# Mutating a nanobody against a bacterial cytoplasmic protein

Target, a bacterial cytoplasmic protein: MVIGACKIVLRIPDSQSLKSKRYIVRKIKDRVRHRFNVSISEVDDQDLWQVTSIGFATVSNDRKIVQSTLDQVVNMVEDMGVGELLDYTIEIL

Starting nanobody, numbered sequentially: QVQLQESGGGLVQPGGSLRLSCAASGSDISKYAIGWYRQPPGKQREWVATITSQGITHYADSVKGRFAISRDNAKNTVYLQMNDLKPEDTAVYYCNAERLFFNSWGQGTQVTVSS

The predicted pose of the binder on its target:
């Protein structure tokens, strides 16, 4: 059993309230869950208006599938164009 | 796990410079993304700059060209060089160390820019 986890830190420059940030975070979660079999949530920075930390995880029997899924989620979030990716960290357990 | 201590804050005139330090203990900082945030009086904490574990830097538009973030992994320390300081840069400055399972904040250092 292979578990992969990723945390991204995303700057949302156009957000001017917690409400507008939460809307953008919801869009990200919904789009990702539609395409990928991952558990995904905002995991830190809930009180910041312009920064969010989003964590997601997946499980498979194949390390390459786990790595590919995590990489594709990061690419999708970048391609959505809703923010600037400040950093991300991937770990395969 | 990682403990952070900011230093280097103080009172400075507009146009002046300060260098903030974020000294880490309890863990090797080389694996962490390190961010600087600030909280102006009466406002929410806002992002200033980030340096990744790979040395890639990101800046808020309001500080680009004036601030420079750097890391010295041998000293387990991250720096924020702040040049051409303005009254709107007045805030408590916090450093943040982030890794997959951990998110640590320092206690903050006060920066005051006044004429």
């Amino acid at each position: 059993m292979v578990i992969g986890a990723c945390k991204i830190v995303l700057r949302i420059p156009d957000s001017q309230s917690l409400k507008s940030k939460r809307y953008i975070v919801r869009k990200i979660k919904d789009r990702v869950r539609h395409r990928f079999n991952v558990s995904i949530s905002e995991v830190d920075d809930q009180d910041l208006w312009q920064v969010t930390s989003i964590g997601f995880a997946t499980v498979s029997n194949d390390r390459k599938i786990v790595q590919s899924t995590l990489d594709q989620v990061v690419n999708m979030v970048e391609d959505m164009g809703v923010g600037e990716l400040l950093d991300y960290t991937i770990e395969i357990l | 796990q990682v403990q952070l201590q900011e230093s280097g804050g103080g009172l400075v005139q507009p146009g002046g410079s300060l260098r903030l330090s974020c000294a880490a203990s309890g863990s090797d900082i080389s694996k962490y993304a390190i961010g600087w945030y600030r909280q102006p009086p009466g406002k929410q904490r806002e992002w200033v700059a980030t340096i990744t574990s790979q040395g890639i830097t990101h800046y808020a538009d309001s500080v680009k060209g004036r601030f420079a973030i750097s890391r010295d992994n041998a000293k387990n320390t991250v720096y924020l060089q702040m040049n051409d300081l303005k009254p709107e840069d007045t805030a408590v400055y916090y450093c943040n160390a982030e890794r997959l399972f951990f998110n640590s904040w320092g206690q903050g250092t006060q920066v005051t820019v006044s004429s």

All structures and outcomes here are model predictions, not experimental results.

## R99→H/L100→D

Problem: Is R99→H/L100→D likely to harm the nanobody's predicted binding?

Solution: Yes, likely harmful, so the starting design remains the incumbent. In CDR3, R99 forms a salt bridge with target E91, while L100 rests against target A5, C6, K7, T89 and E91. The mutant has no reliable pose. Removing a positive charge and adding a negative one near that glutamate may be unfavorable.

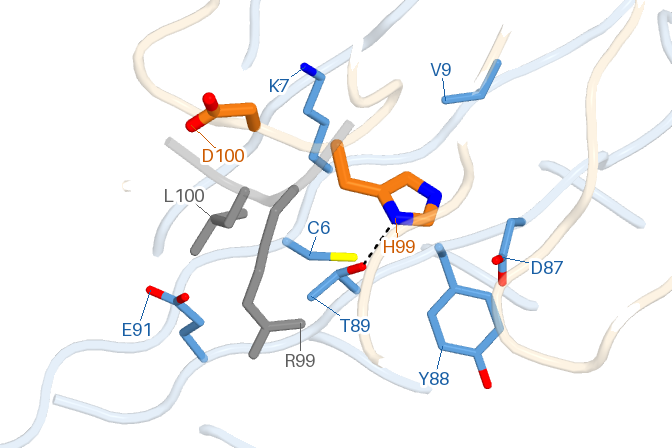
R99→H/L100→D, with old side chains gray, new ones orange, and target residues, including K7 and E91, blue. These views use one predicted model apiece and draw its polar contacts as dashes; the discussion ignores those that don't recur across predictions.

## H58→E

Problem: Does H58→E weaken or strengthen predicted binding?

Solution: It weakens it. H58 in CDR2 hydrogen-bonds to target E84 and the backbone of target L86. The mutant cannot be placed confidently, but a glutamate here would plausibly repel target E84.

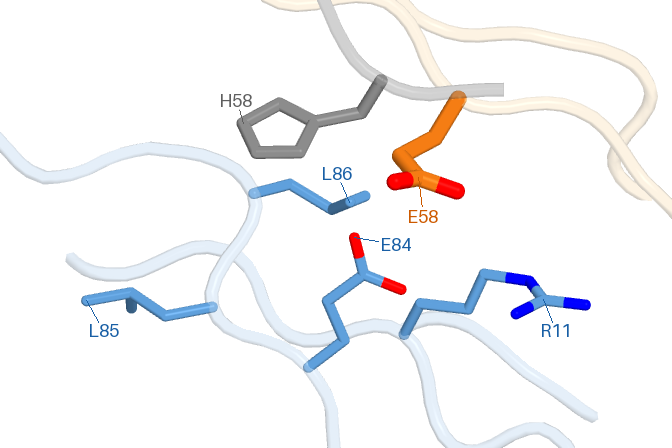
H58→E beside target E84 and L86.

## A33→K

Problem: Can the A33→K mutant out-bind the incumbent in the model?

Solution: No, it falls short. A33 in CDR1 lies against target D87. Lysine looks like a natural partner for that acid, yet no dependable pose emerges, and the known contacts do not explain the loss.

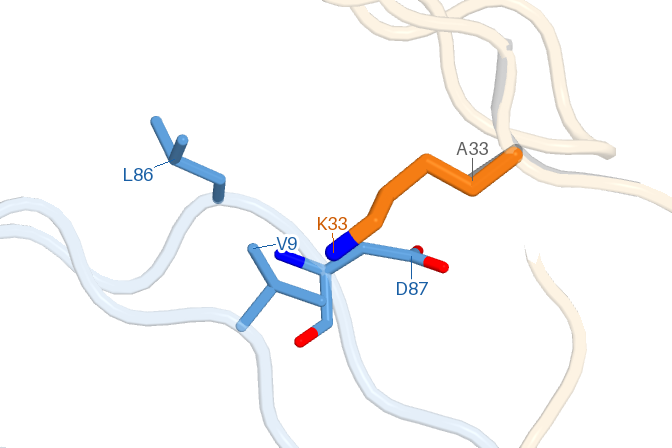
A33→K laid onto the earlier design's pose, with target V9, L86 and D87.

## T52→V/L100→W

Problem: Does T52→V/L100→W improve predicted binding?

Solution: No, it makes it worse. Valine removes a hydroxyl from CDR2 beside target D87, and tryptophan may be too bulky for leucine's place against target A5, C6 and K7. The new pose is uncertain, and either mutation could be responsible.

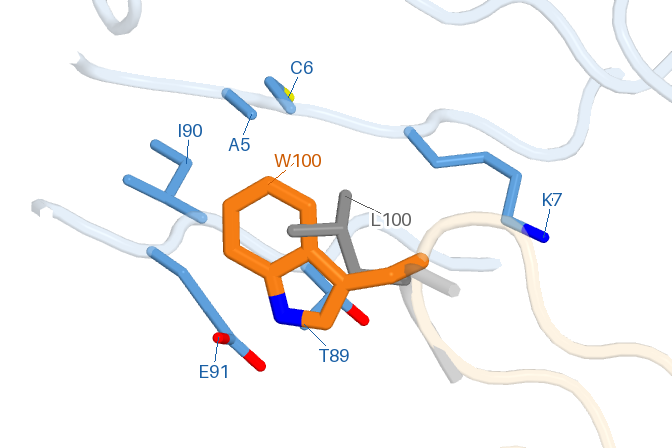
L100→W overlaid on the earlier pose, near target A5, C6, K7 and E91.

## A33→S/L100→I/F101→I/N103→L

Problem: Is A33→S/L100→I/F101→I/N103→L expected to harm binding?

Solution: Yes, likely harmful. In the incumbent, A33 meets target D87, L100 lies across the target's strands, F101 grazes target E91, and N103 contacts target D44. No trustworthy pose shows what replaces these contacts. Reshaping L100 or putting a hydrophobic leucine beside an aspartate could each be costly.

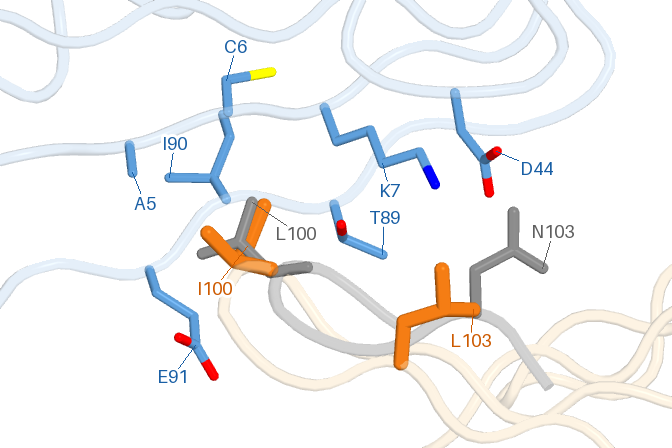
L100→I/N103→L with target K7, D44 and E91.

## T52→I/E98→T/L100→M/F101→D

Problem: Does T52→I/E98→T/L100→M/F101→D weaken or strengthen modelled binding?

Solution: It weakens it. The mutations alter T52's contact with target D87, remove E98's salt bridge to target K7, replace the well-packed L100 and introduce an acid near target E91. With the mutant's placement unresolved, their effects cannot be separated.

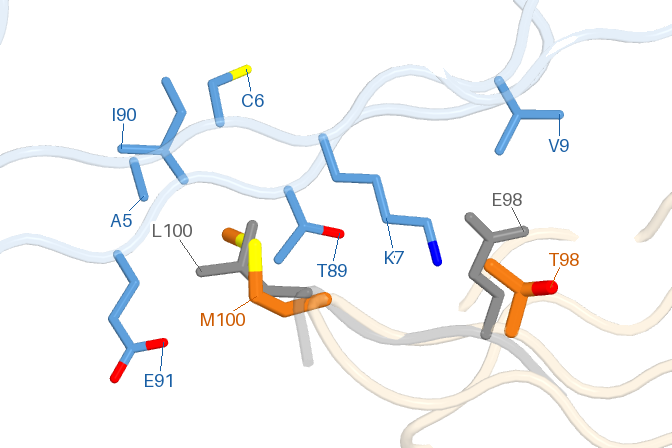
E98→T/L100→M near target K7, V9 and T89.

## E98→S

Problem: Can the E98→S mutant be expected to out-bind the incumbent?

Solution: Yes, by a wide margin, and it becomes the incumbent. E98 in CDR3 pairs with target K7 and hydrogen-bonds to target S53, but sits close to the target's acidic D44 and D45. Serine hydrogen-bonds to target K7 without carrying a charge, which probably relieves repulsion. The loop's backbone bonds also shift: L100 switches from target K7 to T89, and F102 gains one to target K7.

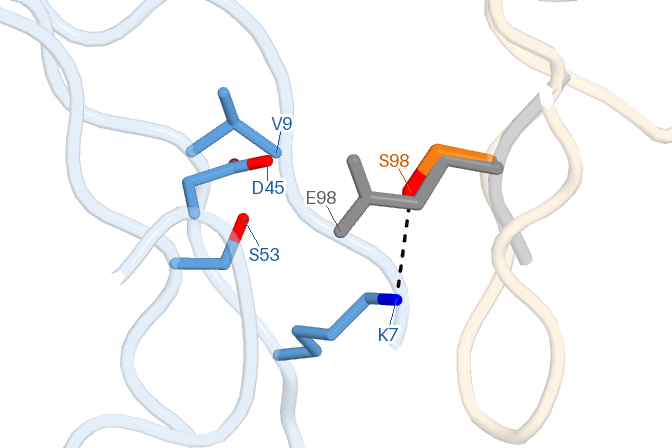
E98→S among target K7, V9, D45 and S53.

## S98→F/L100→F

Problem: Does S98→F/L100→F improve computed binding?

Solution: No, it makes it far worse. Phenylalanine cannot supply S98's side-chain hydrogen bond to target K7, and L100's packing site must accept a larger, rigid group. The rings may crowd CDR3 off the surface, though the pose is too uncertain to tell.

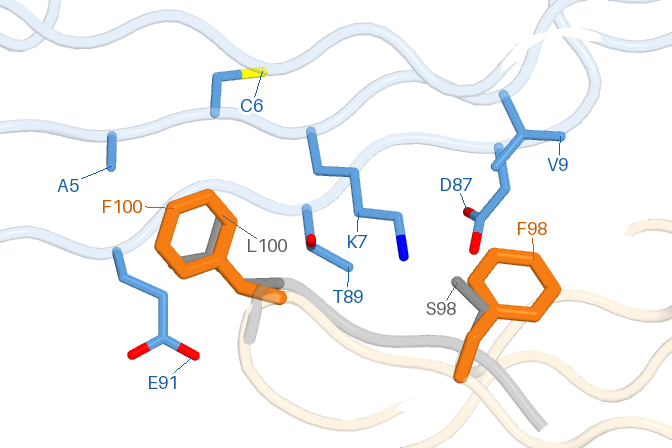
S98→F/L100→F with target A5, K7 and V9.

## Y59→F

Problem: Is Y59→F likely to harm predicted binding?

Solution: No, likely neutral, and the incumbent stays. Y59 in CDR2 only brushes target R11, and phenylalanine makes no lasting contact, so the hydroxyl appears dispensable.

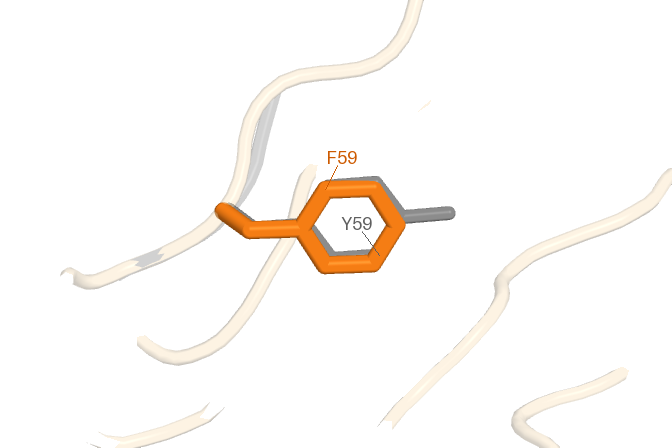
Y59→F, with no target residue close enough to draw.

## T52→N

Problem: Does T52→N weaken or strengthen predicted binding?

Solution: It strengthens it, and N52 is carried forward. The incumbent's threonine just skims target L86 and D87. Asparagine hydrogen-bonds to the backbone of the former and packs against the latter, while binder S53 gains backbone and side-chain hydrogen bonds to target D87. The longer amide seems to fasten CDR2 to this strand.

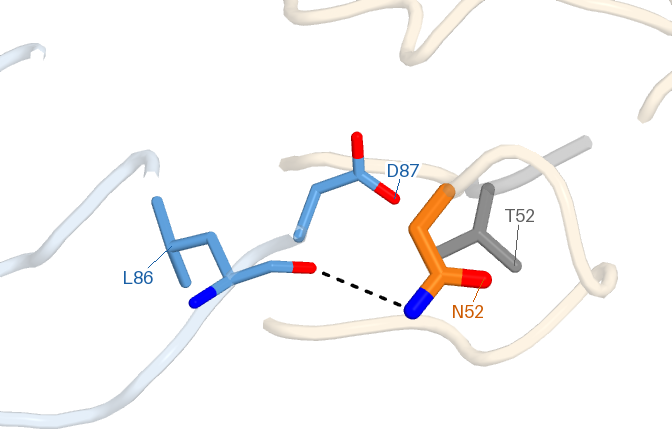
T52→N beside target L86 and D87.

## S53→T

Problem: Can the nanobody's S53→T mutant out-bind the incumbent in the model?

Solution: No, it falls short. Serine's hydrogen bonds to target D87 give way to a glancing contact, perhaps because the added methyl disturbs the fit. L100 also loses its backbone bond to target T89. A new salt bridge from binder D61 to target R11 does not compensate.

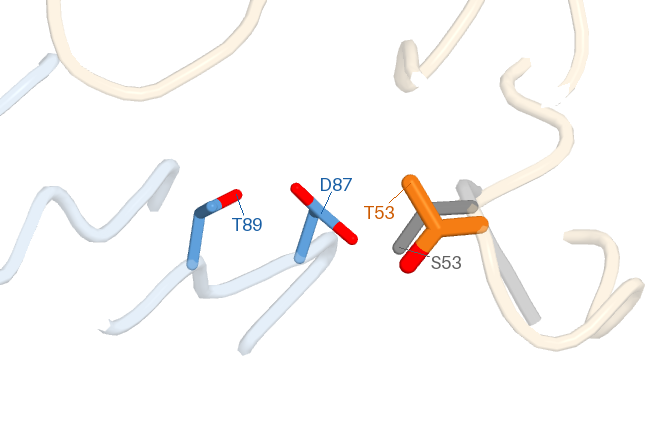
S53→T near target D87 and T89.

## H58→F/R99→A

Problem: Does H58→F/R99→A improve predicted binding?

Solution: Yes, and both mutations are kept. F58 gives up histidine's hydrogen bond to target E84 but still lies against target E84 and L86. Binder T50 gains contact with that leucine, while L100 loses its backbone bond to target T89. A99 preserves the backbone bond to target K7, arginine's only steady contact in the incumbent. Better hydrophobic packing may explain the gain, but neither mutation is tested alone.

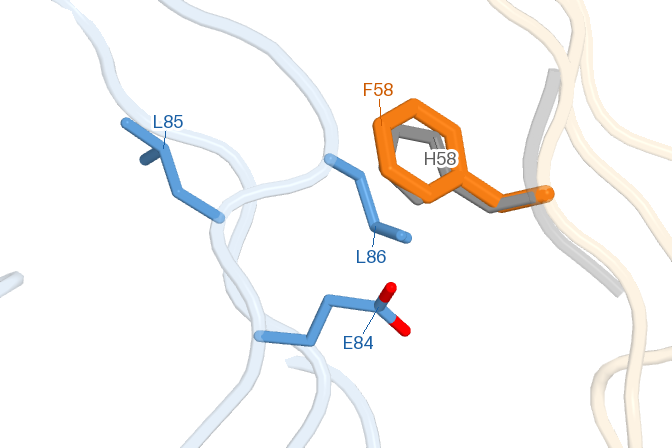
H58→F with target E84, L85 and L86.

## Y59→K

Problem: Is Y59→K expected to harm binding?

Solution: No, likely neutral, so Y59 stays. Lysine loses the faint contact with target R11. Elsewhere, L100 regains its backbone bond to target T89, while binder S53 and N103 lose hydrogen bonds to target D87 and D45, respectively, with little net effect.

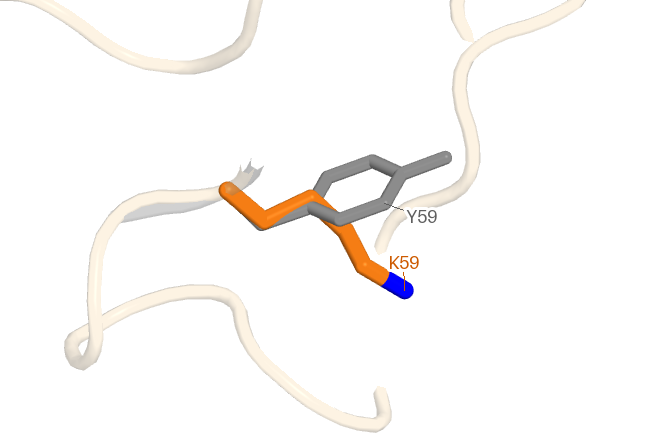
Y59→K, with no target residue in drawing range.

## A33→Y/Q54→R/T57→I/F102→G

Problem: Does A33→Y/Q54→R/T57→I/F102→G weaken or strengthen modelled binding?

Solution: It strengthens it, and all four mutations enter the incumbent. Y33 extends alanine's contact with target D87 to the hydrophobic target residues V9 and L86. In CDR2, where Q54 has no stable partner, R54 forms a salt bridge with target D87, packs against target Y88 and hydrogen-bonds to its backbone. Position 57 still lacks a steady contact, and G102 keeps the backbone bond to target K7. Binder T50 loses contact with target L86, and N103 its bond to target D45. Y33 and R54 are plausible contributors, although neither is isolated.

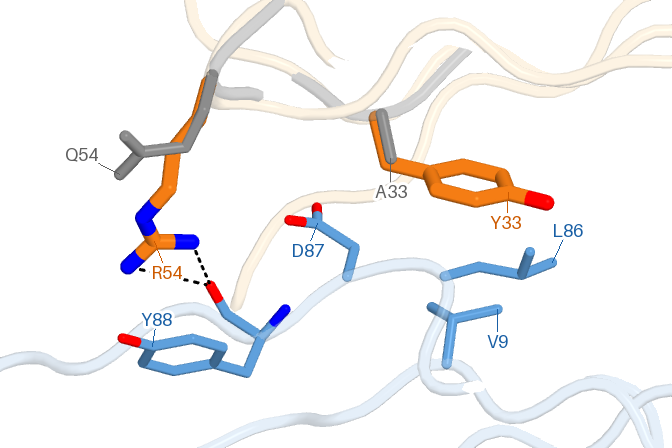
A33→Y/Q54→R with target V9, L86, D87 and Y88.

## Y33→S/N52→T/R54→G/S98→R

Problem: Can the Y33→S/N52→T/R54→G/S98→R mutant be expected to out-bind the incumbent?

Solution: No, it falls far short. S33 trades broad packing for a hydrogen bond to target D87, T52 loses the bond to target L86, and G54 loses arginine's contacts. Binder S53 also loses its bonds to target D87, and binder R45 leaves target L48. R98 gains a salt bridge to target D45 and a hydrogen bond to target S53, apparently too little to offset these losses.

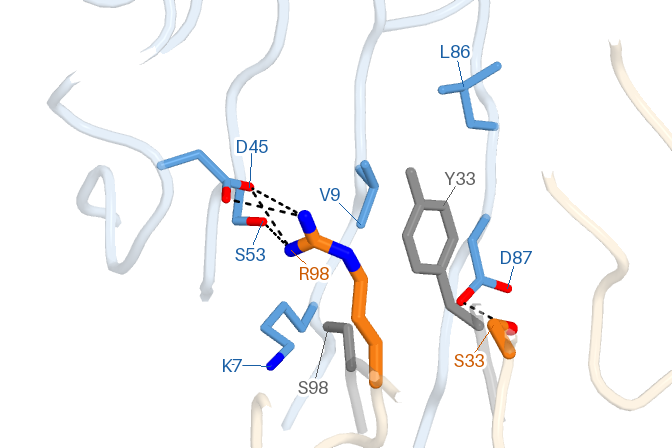
Y33→S/S98→R among target K7, D45, S53 and D87.

## R54→Q/F58→H

Problem: Does R54→Q/F58→H improve predicted binding?

Solution: No, it makes it worse. Glutamine only grazes target D87 and Y88, without arginine's salt bridge or hydrogen bond. Histidine recovers its bond to target E84, evidently not enough. This supports R54 and F58 as a pair without dividing the credit.

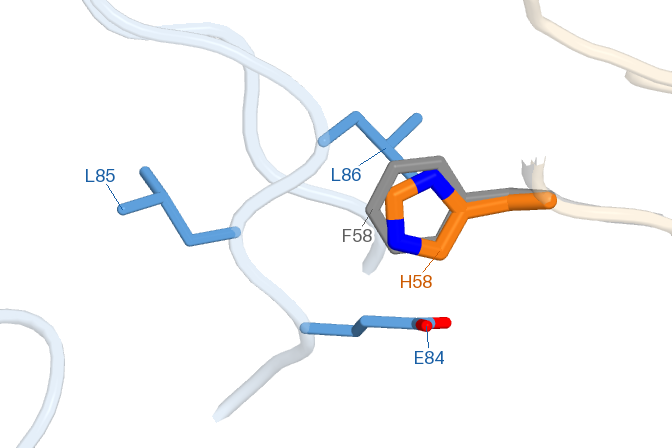
F58→H beside target E84, L85 and L86.

## Y59→S

Problem: Is Y59→S likely to harm computed binding?

Solution: No, likely neutral, and the incumbent stands. Neither residue keeps a steady target contact, which fits the indifference to phenylalanine and lysine here.

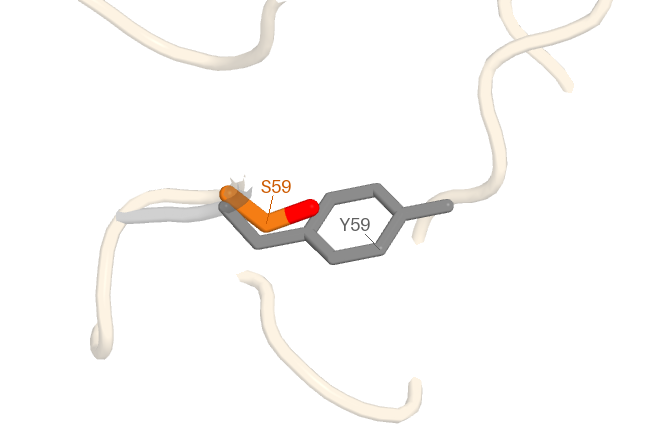
Y59→S, with no target residue near enough to show.

## The final design and what the target wants

The best design carries A33→Y/T52→N/Q54→R/T57→I/H58→F/E98→S/R99→A/F102→G. Its interface is confidently modelled, and it is predicted to bind far better than the starting nanobody.

Final sequence: QVQLQESGGGLVQPGGSLRLSCAASGSDISKYYIGWYRQPPGKQREWVATINSRGIIFYADSVKGRFAISRDNAKNTVYLQMNDLKPEDTAVYYCNASALFGNSWGQGTQVTVSS

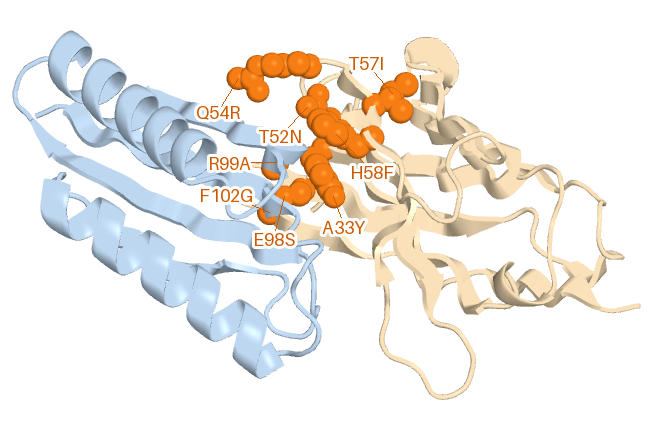
The final complex, with the target pale blue, the binder pale orange, and side chains that differ from the start as orange spheres.

In CDR3, the predictions favor a small, uncharged hydrogen-bonding residue at 98, where serine alone brings a large gain. Positions 99 and 102 hold target K7 through their backbones and can be small. L100 supplies packing, and the polar N103 bonds to target D44.

Along the target strand from E84 to Y88, they favor an amide at binder position 52 and serine at 53. Aromatics at 33 and 58 and arginine at 54 are also favored, though only tested in combinations. The unchanged framework adds support: Y37 and R45 meet target L48, Q44 meets target W49, and W47 covers target R11, V51 and L86. Binder position 59 matters little.

The predictions argue against glutamate at 58 or 98, both near target acids, and against lysine at 33 or threonine at 53. Every mutant replacing L100 also fares worse, always alongside other mutations, so keeping leucine there is the cautious choice.